# Nanobody replacements against an Arc family DNA-binding protein

The surface covered by the nanobody lay on an Arc family DNA-binding protein from Oscillospiraceae. It combined the aromatic and polar side chains of a helix near the N-terminus, a loop leading into a central helix, and a stretch toward the C-terminus.

Target sequence: MAVSKAQMQATKRFEDINYDKILVRLSKGSKQHIQTVAAENGESVNAYIVGAVNDRLKSEGHSELPTKATSEQECNNG

Starting nanobody: QVQLVESGGGSVQAGGSLRLSCAASGSTFSIDARGWFRQAPGKEREGVAALSWNTGRTYYADSVKGRFTVSLDNAKNTVYLQMNSLKPEDTALYYCAALKTEVDENLYETLKMYWGQGTQVTVSA

Predicted starting complex, target first:
Amino acid sequence: MAVSKAQMQATKRFEDINYDKILVRLSKGSKQHIQTVAAENGESVNAYIVGAVNDRLKSEGHSELPTKATSEQECNNG
Amino acid sequence: QVQLVESGGGSVQAGGSLRLSCAASGSTFSIDARGWFRQAPGKEREGVAALSWNTGRTYYADSVKGRFTVSLDNAKNTVYLQMNSLKPEDTALYYCAALKTEVDENLYETLKMYWGQGTQVTVSA
Repeated sequence: MAVSKAQMQATKRFEDINYDKILVRLSKGSKQHIQTVAAENGESVNAYIVGAVNDRLKSEGHSELPTKATSEQECNNG
Repeated sequence: QVQLVESGGGSVQAGGSLRLSCAASGSTFSIDARGWFRQAPGKEREGVAALSWNTGRTYYADSVKGRFTVSLDNAKNTVYLQMNSLKPEDTALYYCAALKTEVDENLYETLKMYWGQGTQVTVSA
């Protein structure tokens, strides 16, 4: 479906209300490496990275970031 | 595919209350956020209220803070907008919206917005 300019702007506003973004630079090749490992785990690249951050937060005694469960476990969460 | 169906619109006098409902169906397991937008004749569509997928995050436009409340019933997969102390300026077509994370074939996440058809709210002086 074609997306109008007004719809794109509303989507961006809605996204900005709900999410922060952080730019992370990685050495060349790292993106593909992470993609491969995420595929082996059956999860998105985003989920892999957020999971890793949460593992470290937990190990250091801090509250974890909110995460979505695996896709099959979130049917009633929306 | 997510389908959103709004209900609860209508006519009310200023100072009155209405409660809008938006039932979601289809592939709802990864909906990240739900919210309400409105569009008055001759004006741009504006965000009214949003509820992120965890219950700790809500957003309200300044013009509705203290008067409108967004909430979610997970069991019924339905988001509500309670509108109190309504003013003629609240007259608009109200749209339910859902933001959903989708995963492409390269395992990158993208965000897609789904919209309902809208329900009319008319507030007379």

Residues were numbered sequentially along each chain, without an antibody numbering scheme. All structures, and every gain, loss or lack of change in binding, were computed estimates rather than measurements. Each variant was built on and compared with the incumbent, the best design up to that point. Replacements always refer to the nanobody.

## G35->S and S52->L

With G35->S in CDR1 and S52->L in CDR2, predicted binding was greatly reduced. G35 had only grazed target F14, and S52 target N18. Larger side chains may have crowded this helix, but the variant had no reliable pose to show it.

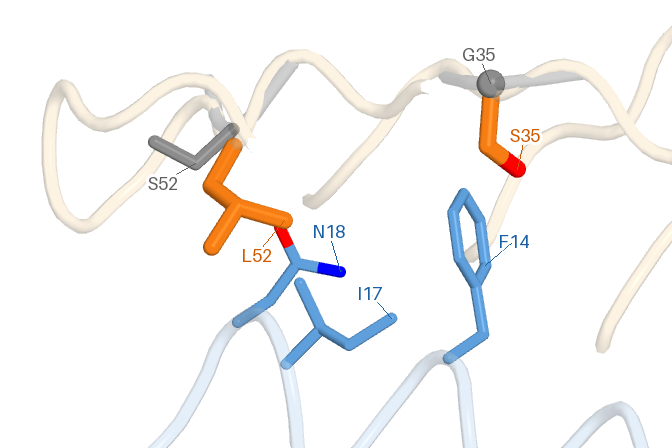
G35->S and S52->L overlaid on the incumbent's pose near target F14, I17 and N18, with old side chains gray, new ones orange and target residues blue. Here and below, any dashes link polar atoms that lie close in one sampled model; only those that persist from model to model count as bonds in the text.

## D32->I and L111->M

The variant carrying D32->I and L111->M was expected to be a weaker binder, and its placement was uncertain. In CDR1, D32 had hydrogen-bonded to target Y19 and formed a salt bridge with K68, neither of which an isoleucine side chain can do. L111 in CDR3 had packed against target E15 and Y19, so either replacement could have mattered.

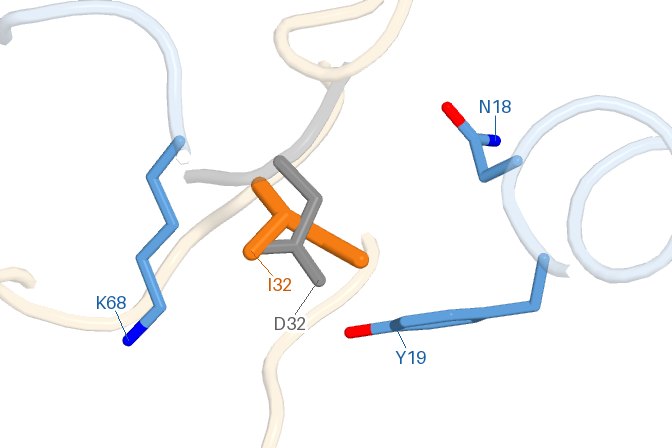
D32->I beside target N18, Y19 and K68.

## F29->R and E109->T

Predicted binding fell with F29->R and E109->T, and no dependable pose emerged. F29 in CDR1 had rested on target S71, while E109 in CDR3 had hydrogen-bonded to target S44 and packed against N46. Threonine, shorter and uncharged, may have been unable to maintain that arrangement.

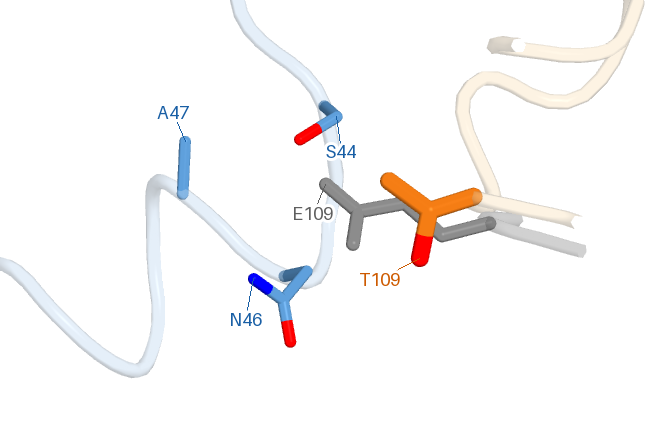
E109->T near target S44, N46 and A47.

## S30->Q, V103->A and M113->F

Together, S30->Q, V103->A and M113->F reduced predicted binding. S30 had made a backbone hydrogen bond to target K68, V103 had packed on target S44, and M113 had lain against target T11 and F14. A rigid ring at 113 may have fitted that helix poorly, although the new contacts could not be established.

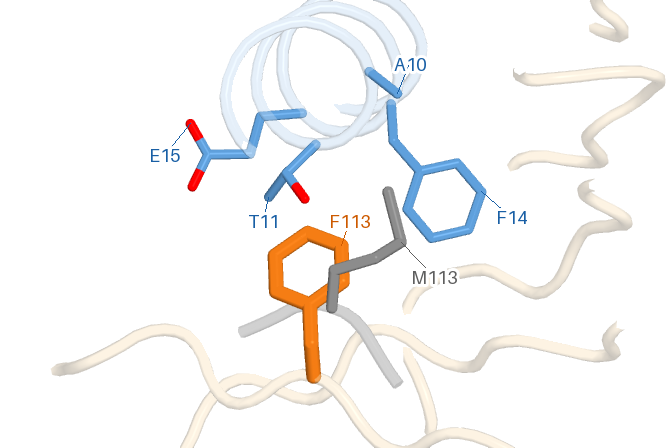
M113->F beside target A10, T11, F14 and E15.

## S52->P, Y59->Q and E109->V

A much weaker binder was expected from S52->P, Y59->Q and E109->V, which left the complex poorly defined. Glutamine removed the ring that had packed on target I17, and valine could not reproduce the side-chain hydrogen bond to target S44. Proline may also have strained CDR2 near target N18.

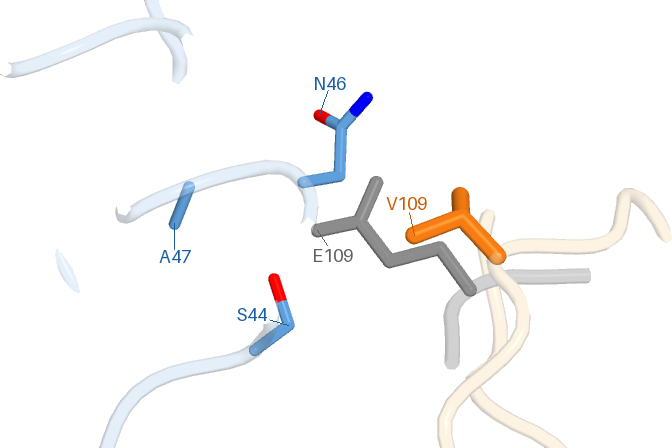
E109->V overlaid on the incumbent's pose near target S44, N46 and A47.

## D32->E, N54->T and Y59->H

Predicted binding dropped sharply with D32->E, N54->T and Y59->H. Glutamate kept the charge facing target K68 but lengthened the side chain, and histidine offered target I17 a smaller, more polar ring. N54 had only brushed target P66. Without a trustworthy pose, these effects could not be separated.

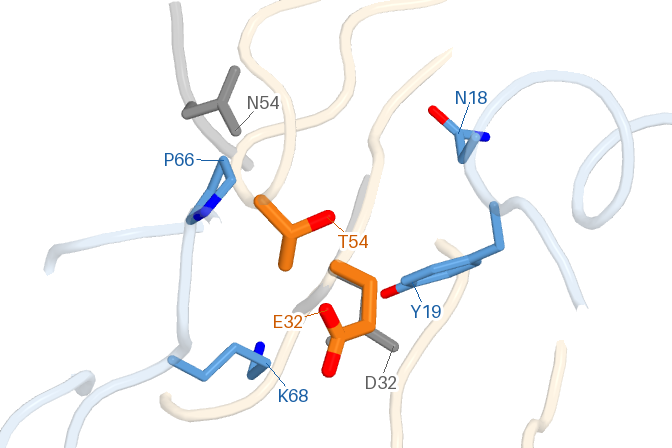
D32->E and N54->T overlaid on the incumbent's pose near target N18, Y19, P66 and K68.

## F29->S and R34->M

F29->S and R34->M left predicted binding essentially unchanged. Position 29 lost its contact with target S71, while position 34 still only skimmed target F14. The pose shifted: nanobody S52, N54 and T55 engaged target I17 and N18, and Y59 left I17. These exchanges may have balanced out, and the incumbent was retained.

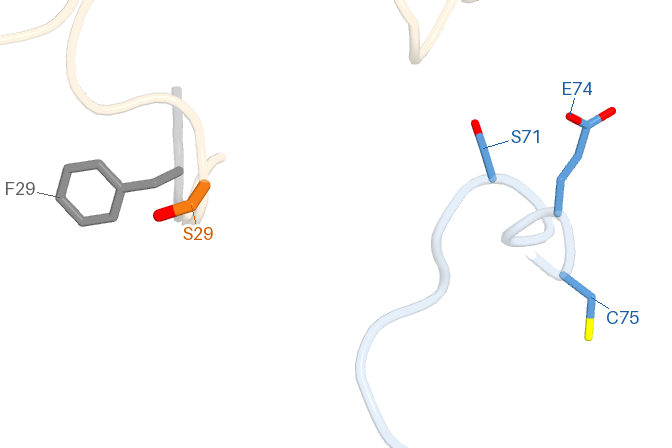
F29->S near target S71, E74 and C75.

## S30->E, A33->R and Y108->M

The combination of S30->E, A33->R and Y108->M was expected to bind more weakly and could not be placed with confidence. A33 had packed on target F14, where a long, charged arginine plausibly lacked room. S30 had bonded to target K68 and Y108 had packed on target K31 and V45, so those replacements may also have contributed.

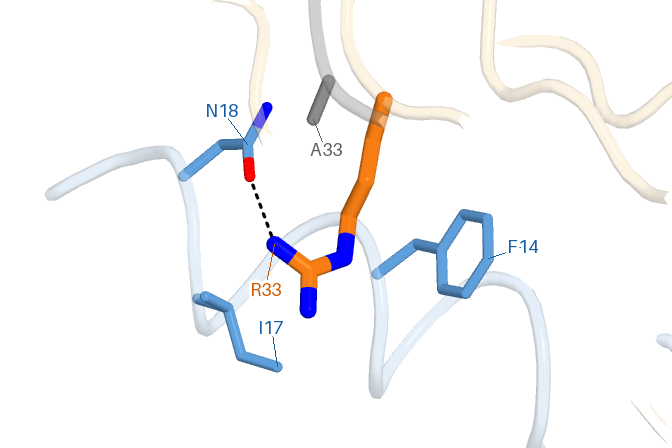
A33->R beside target F14, I17 and N18.

## F29->M, L107->V and Y108->L

Predicted binding held about level with F29->M, L107->V and Y108->L, and the incumbent stayed. V107 kept the packing on target A39 and the backbone hydrogen bond to V45, and also packed on Q35. L108 retained target V45 but lost K31, while M29 traded target S71 for glancing contacts with E72 and C75. Smaller hydrophobic residues thus seemed adequate at this CDR3 patch.

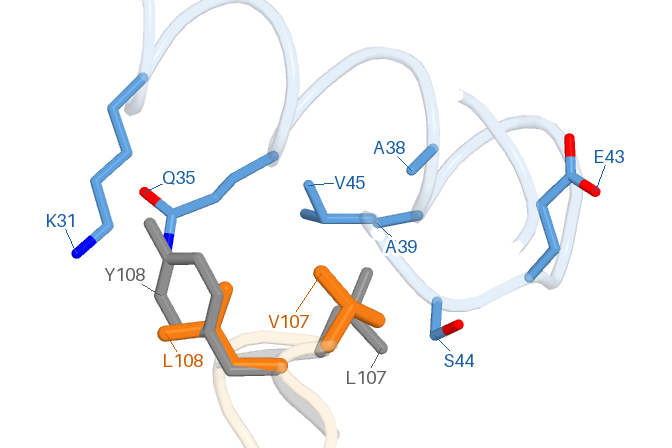
L107->V and Y108->L among target K31, Q35, A38, A39, E43, S44 and V45.

## F29->V, L99->K and Y108->L

F29->V, L99->K and Y108->L lowered predicted binding and gave no reliable pose. Y108->L and other replacements of F29 had appeared in neutral variants, so suspicion fell on L99->K. It put a charge where a CDR3 leucine had packed against the rings of target F14 and Y19.

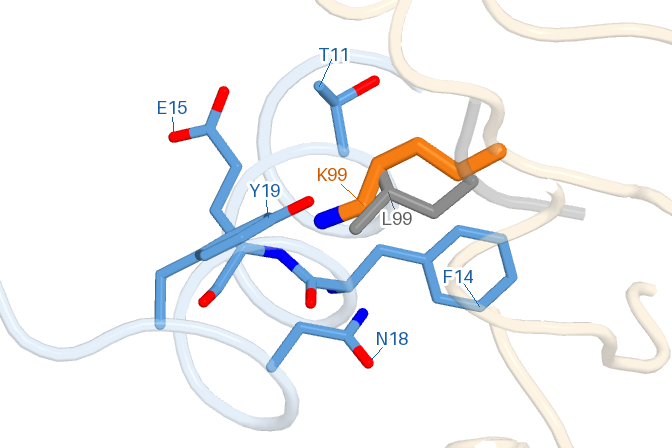
L99->K near target T11, F14, E15, N18 and Y19.

## L99->V, L107->Q and E109->K

With L99->V, L107->Q and E109->K, the variant was expected to be a far weaker binder. Its pose was uncertain, but each replacement offered a possible cause. Valine shortened the reach toward target F14 and Y19, glutamine made the contact with A39 polar, and lysine reversed the charge beside S44 and N46.

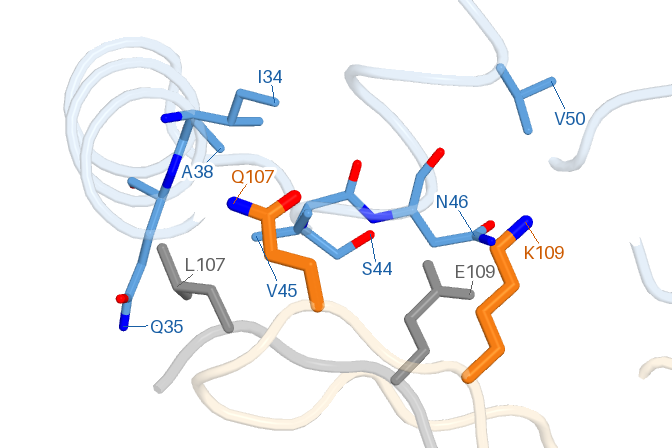
L107->Q and E109->K overlaid on the incumbent's pose near target I34, Q35, A38, S44, V45, N46 and V50.

## A33->S and T55->W

Predicted binding was improved by A33->S and T55->W, and this variant became the incumbent. S33 stayed small and kept the packing on target F14. T55 in CDR2 had lacked a steady partner, whereas tryptophan reached target P66, whose ring suits an aromatic neighbor. Nanobody Y59 also gained a hydrogen bond to target R13. The added packing was a plausible, though not isolated, cause.

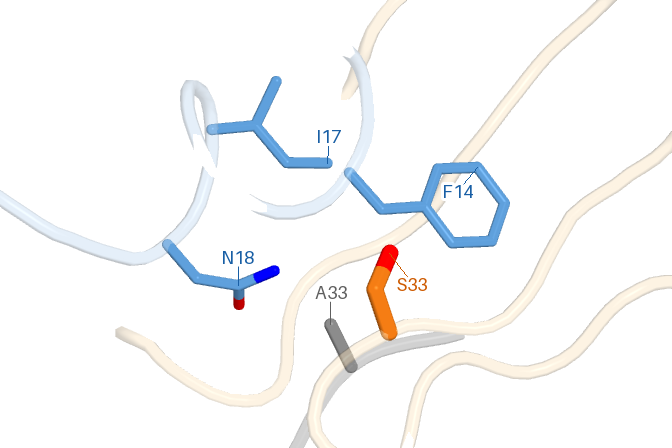
A33->S beside target F14, I17 and N18.

## R57->K and L99->P

R57->K and L99->P brought a large reduction in predicted binding, with no well-defined complex. R57 in CDR2 had made only marginal contact with target I17, and lysine preserved its charge. Proline was the likelier cause, since it removed the leucine against target F14 and constrained the start of CDR3.

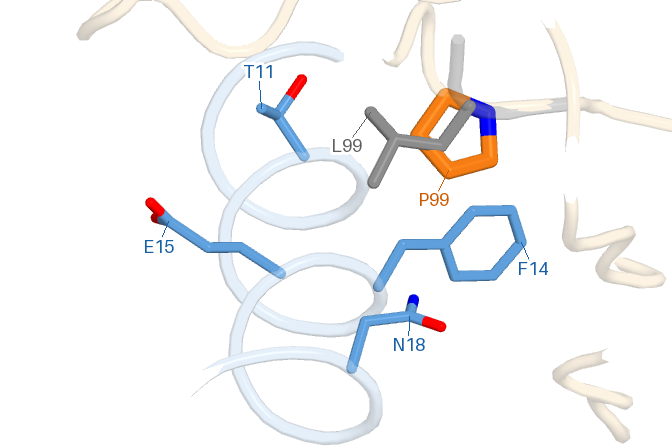
L99->P overlaid on the incumbent's pose near target T11, F14, E15 and N18.

## W53->Y, N54->S and M113->V

A stronger binder was expected from W53->Y, N54->S and M113->V, and all were carried forward. V113 kept the packing on target A10, T11 and F14 and added a backbone hydrogen bond to Q7. Y53 gave up the tryptophan's contacts with target P66, T67, K68 and S71, while S54 now packed on K68.

Elsewhere, nanobody S33 hydrogen-bonded to target N18, and framework E44 and R45 reached target K5 and A6. Nanobody S30 and Y59 lost their hydrogen bonds, and D32 its packing on target Y19. Closer seating against the N-terminal helix may have outweighed these losses.

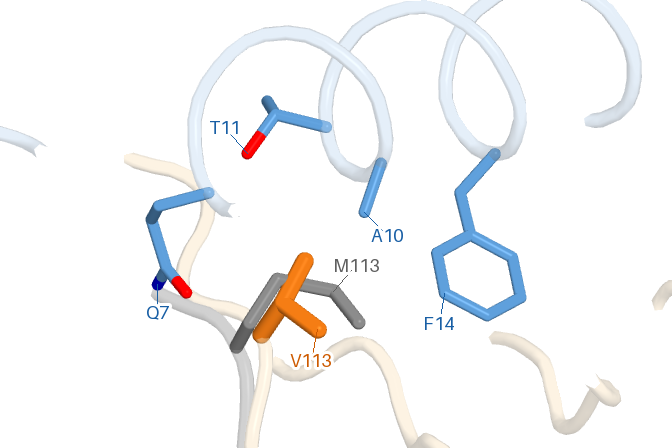
M113->V near target Q7, A10, T11 and F14.

## S52->V, S54->V and R57->K

S52->V, S54->V and R57->K improved predicted binding and produced a new incumbent. V52 packed on target N18 in place of serine's hydrogen bond there and its contact with I17. V54 stayed against target K68, whose aliphatic stem can suit a hydrophobic partner, and K57 let go of target I17.

Framework R45 gained contacts with target Q7, A10 and R13, but salt bridges from nanobody D32 to target K68 and from E44 to K5 were lost. This mixed exchange did not clearly explain the gain.

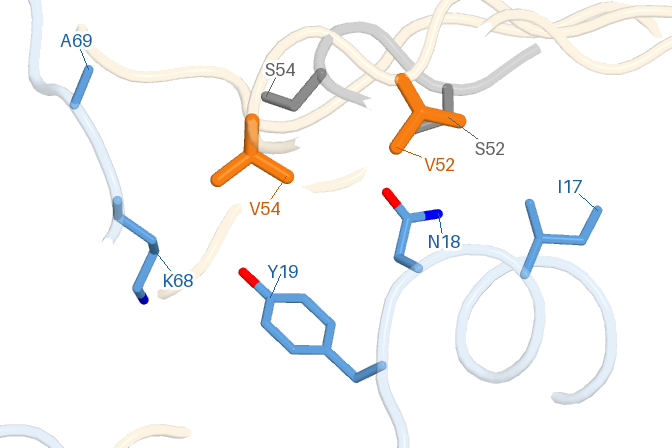
S52->V and S54->V near target I17, N18, Y19, K68 and A69.

## Y53->S and Y59->F

With Y53->S and Y59->F, predicted binding improved, and both were kept. F59 preserved the packing on target I17, suggesting that the ring mattered more than the hydroxyl. S53 just reached target C75, where tyrosine had lacked a steady contact, and nanobody W55 lost its packing on target N18. The contacts offered no clear reason for the improvement.

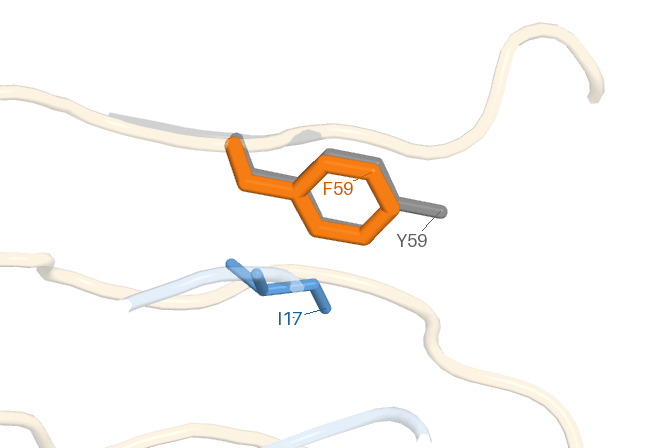
Y59->F beside target I17.

## G35->T, L99->V and L111->V

The variant with G35->T, L99->V and L111->V was expected to bind far more weakly, and the incumbent stood. L99 had packed on target F14, E15 and N18, and L111 on E15 and Y19. Shorter valines may have left gaps while threonine added bulk beside F14, though the pose was too uncertain to confirm this.

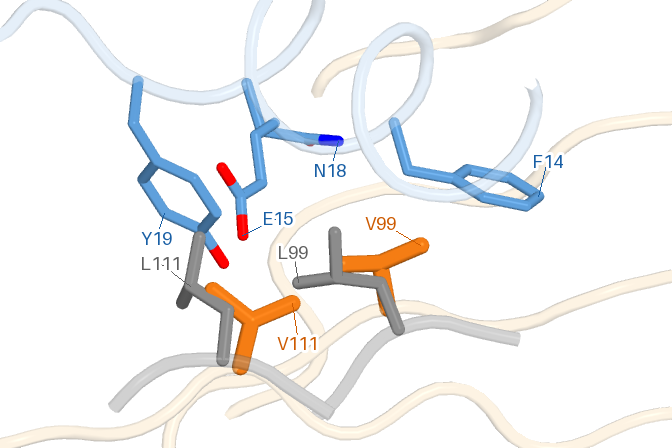
L99->V and L111->V near target F14, E15, N18 and Y19.

## What the predictions favor at this surface

The best design overall carried A33->S, S52->V, W53->S, N54->V, T55->W, R57->K, Y59->F and M113->V. Its interface was modelled with confidence, and it was expected to be a much stronger binder than the start.

Final nanobody: QVQLVESGGGSVQAGGSLRLSCAASGSTFSIDSRGWFRQAPGKEREGVAALVSVWGKTFYADSVKGRFTVSLDNAKNTVYLQMNSLKPEDTALYYCAALKTEVDENLYETLKVYWGQGTQVTVSA

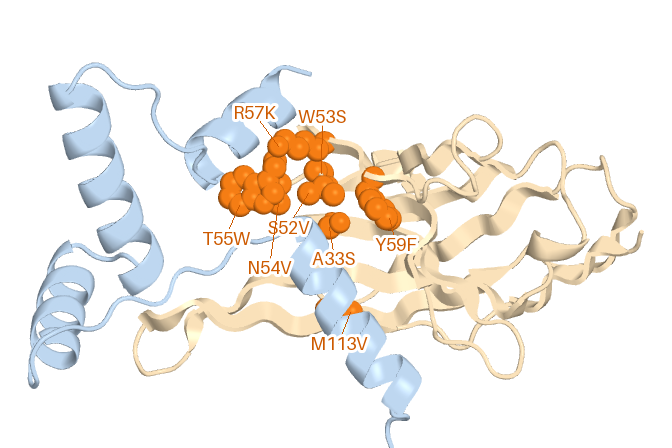
The final complex, with the target pale blue, the nanobody pale orange and side chains that differ from the start as orange spheres.

The predictions favored largely hydrophobic cover for the target helix around F14, supplied by nanobody F37, L99, L111, V113 and W115, with small residues at 33 and 35. In CDR2 they favored valines at 52 and 54, an aromatic ring at 59 against target I17, and tryptophan at 55, which finally packed on target Y19 and P66 through K68.

Acidic D32 and E109 both formed salt bridges with target K68 in the final model, and hydrogen-bonded to target Y19 and S44, respectively. Hydrophobic residues at 107 and 108 suited target A39 and V45, with 107 also bonding backbone to backbone with V45.

The predictions disfavored replacing D32, L99, E109 or L111, enlarging G35, and placing arginine at 33 or phenylalanine at 113. Every variant that did so had reduced predicted binding, although each carried other replacements too, so these cautions remained inferences.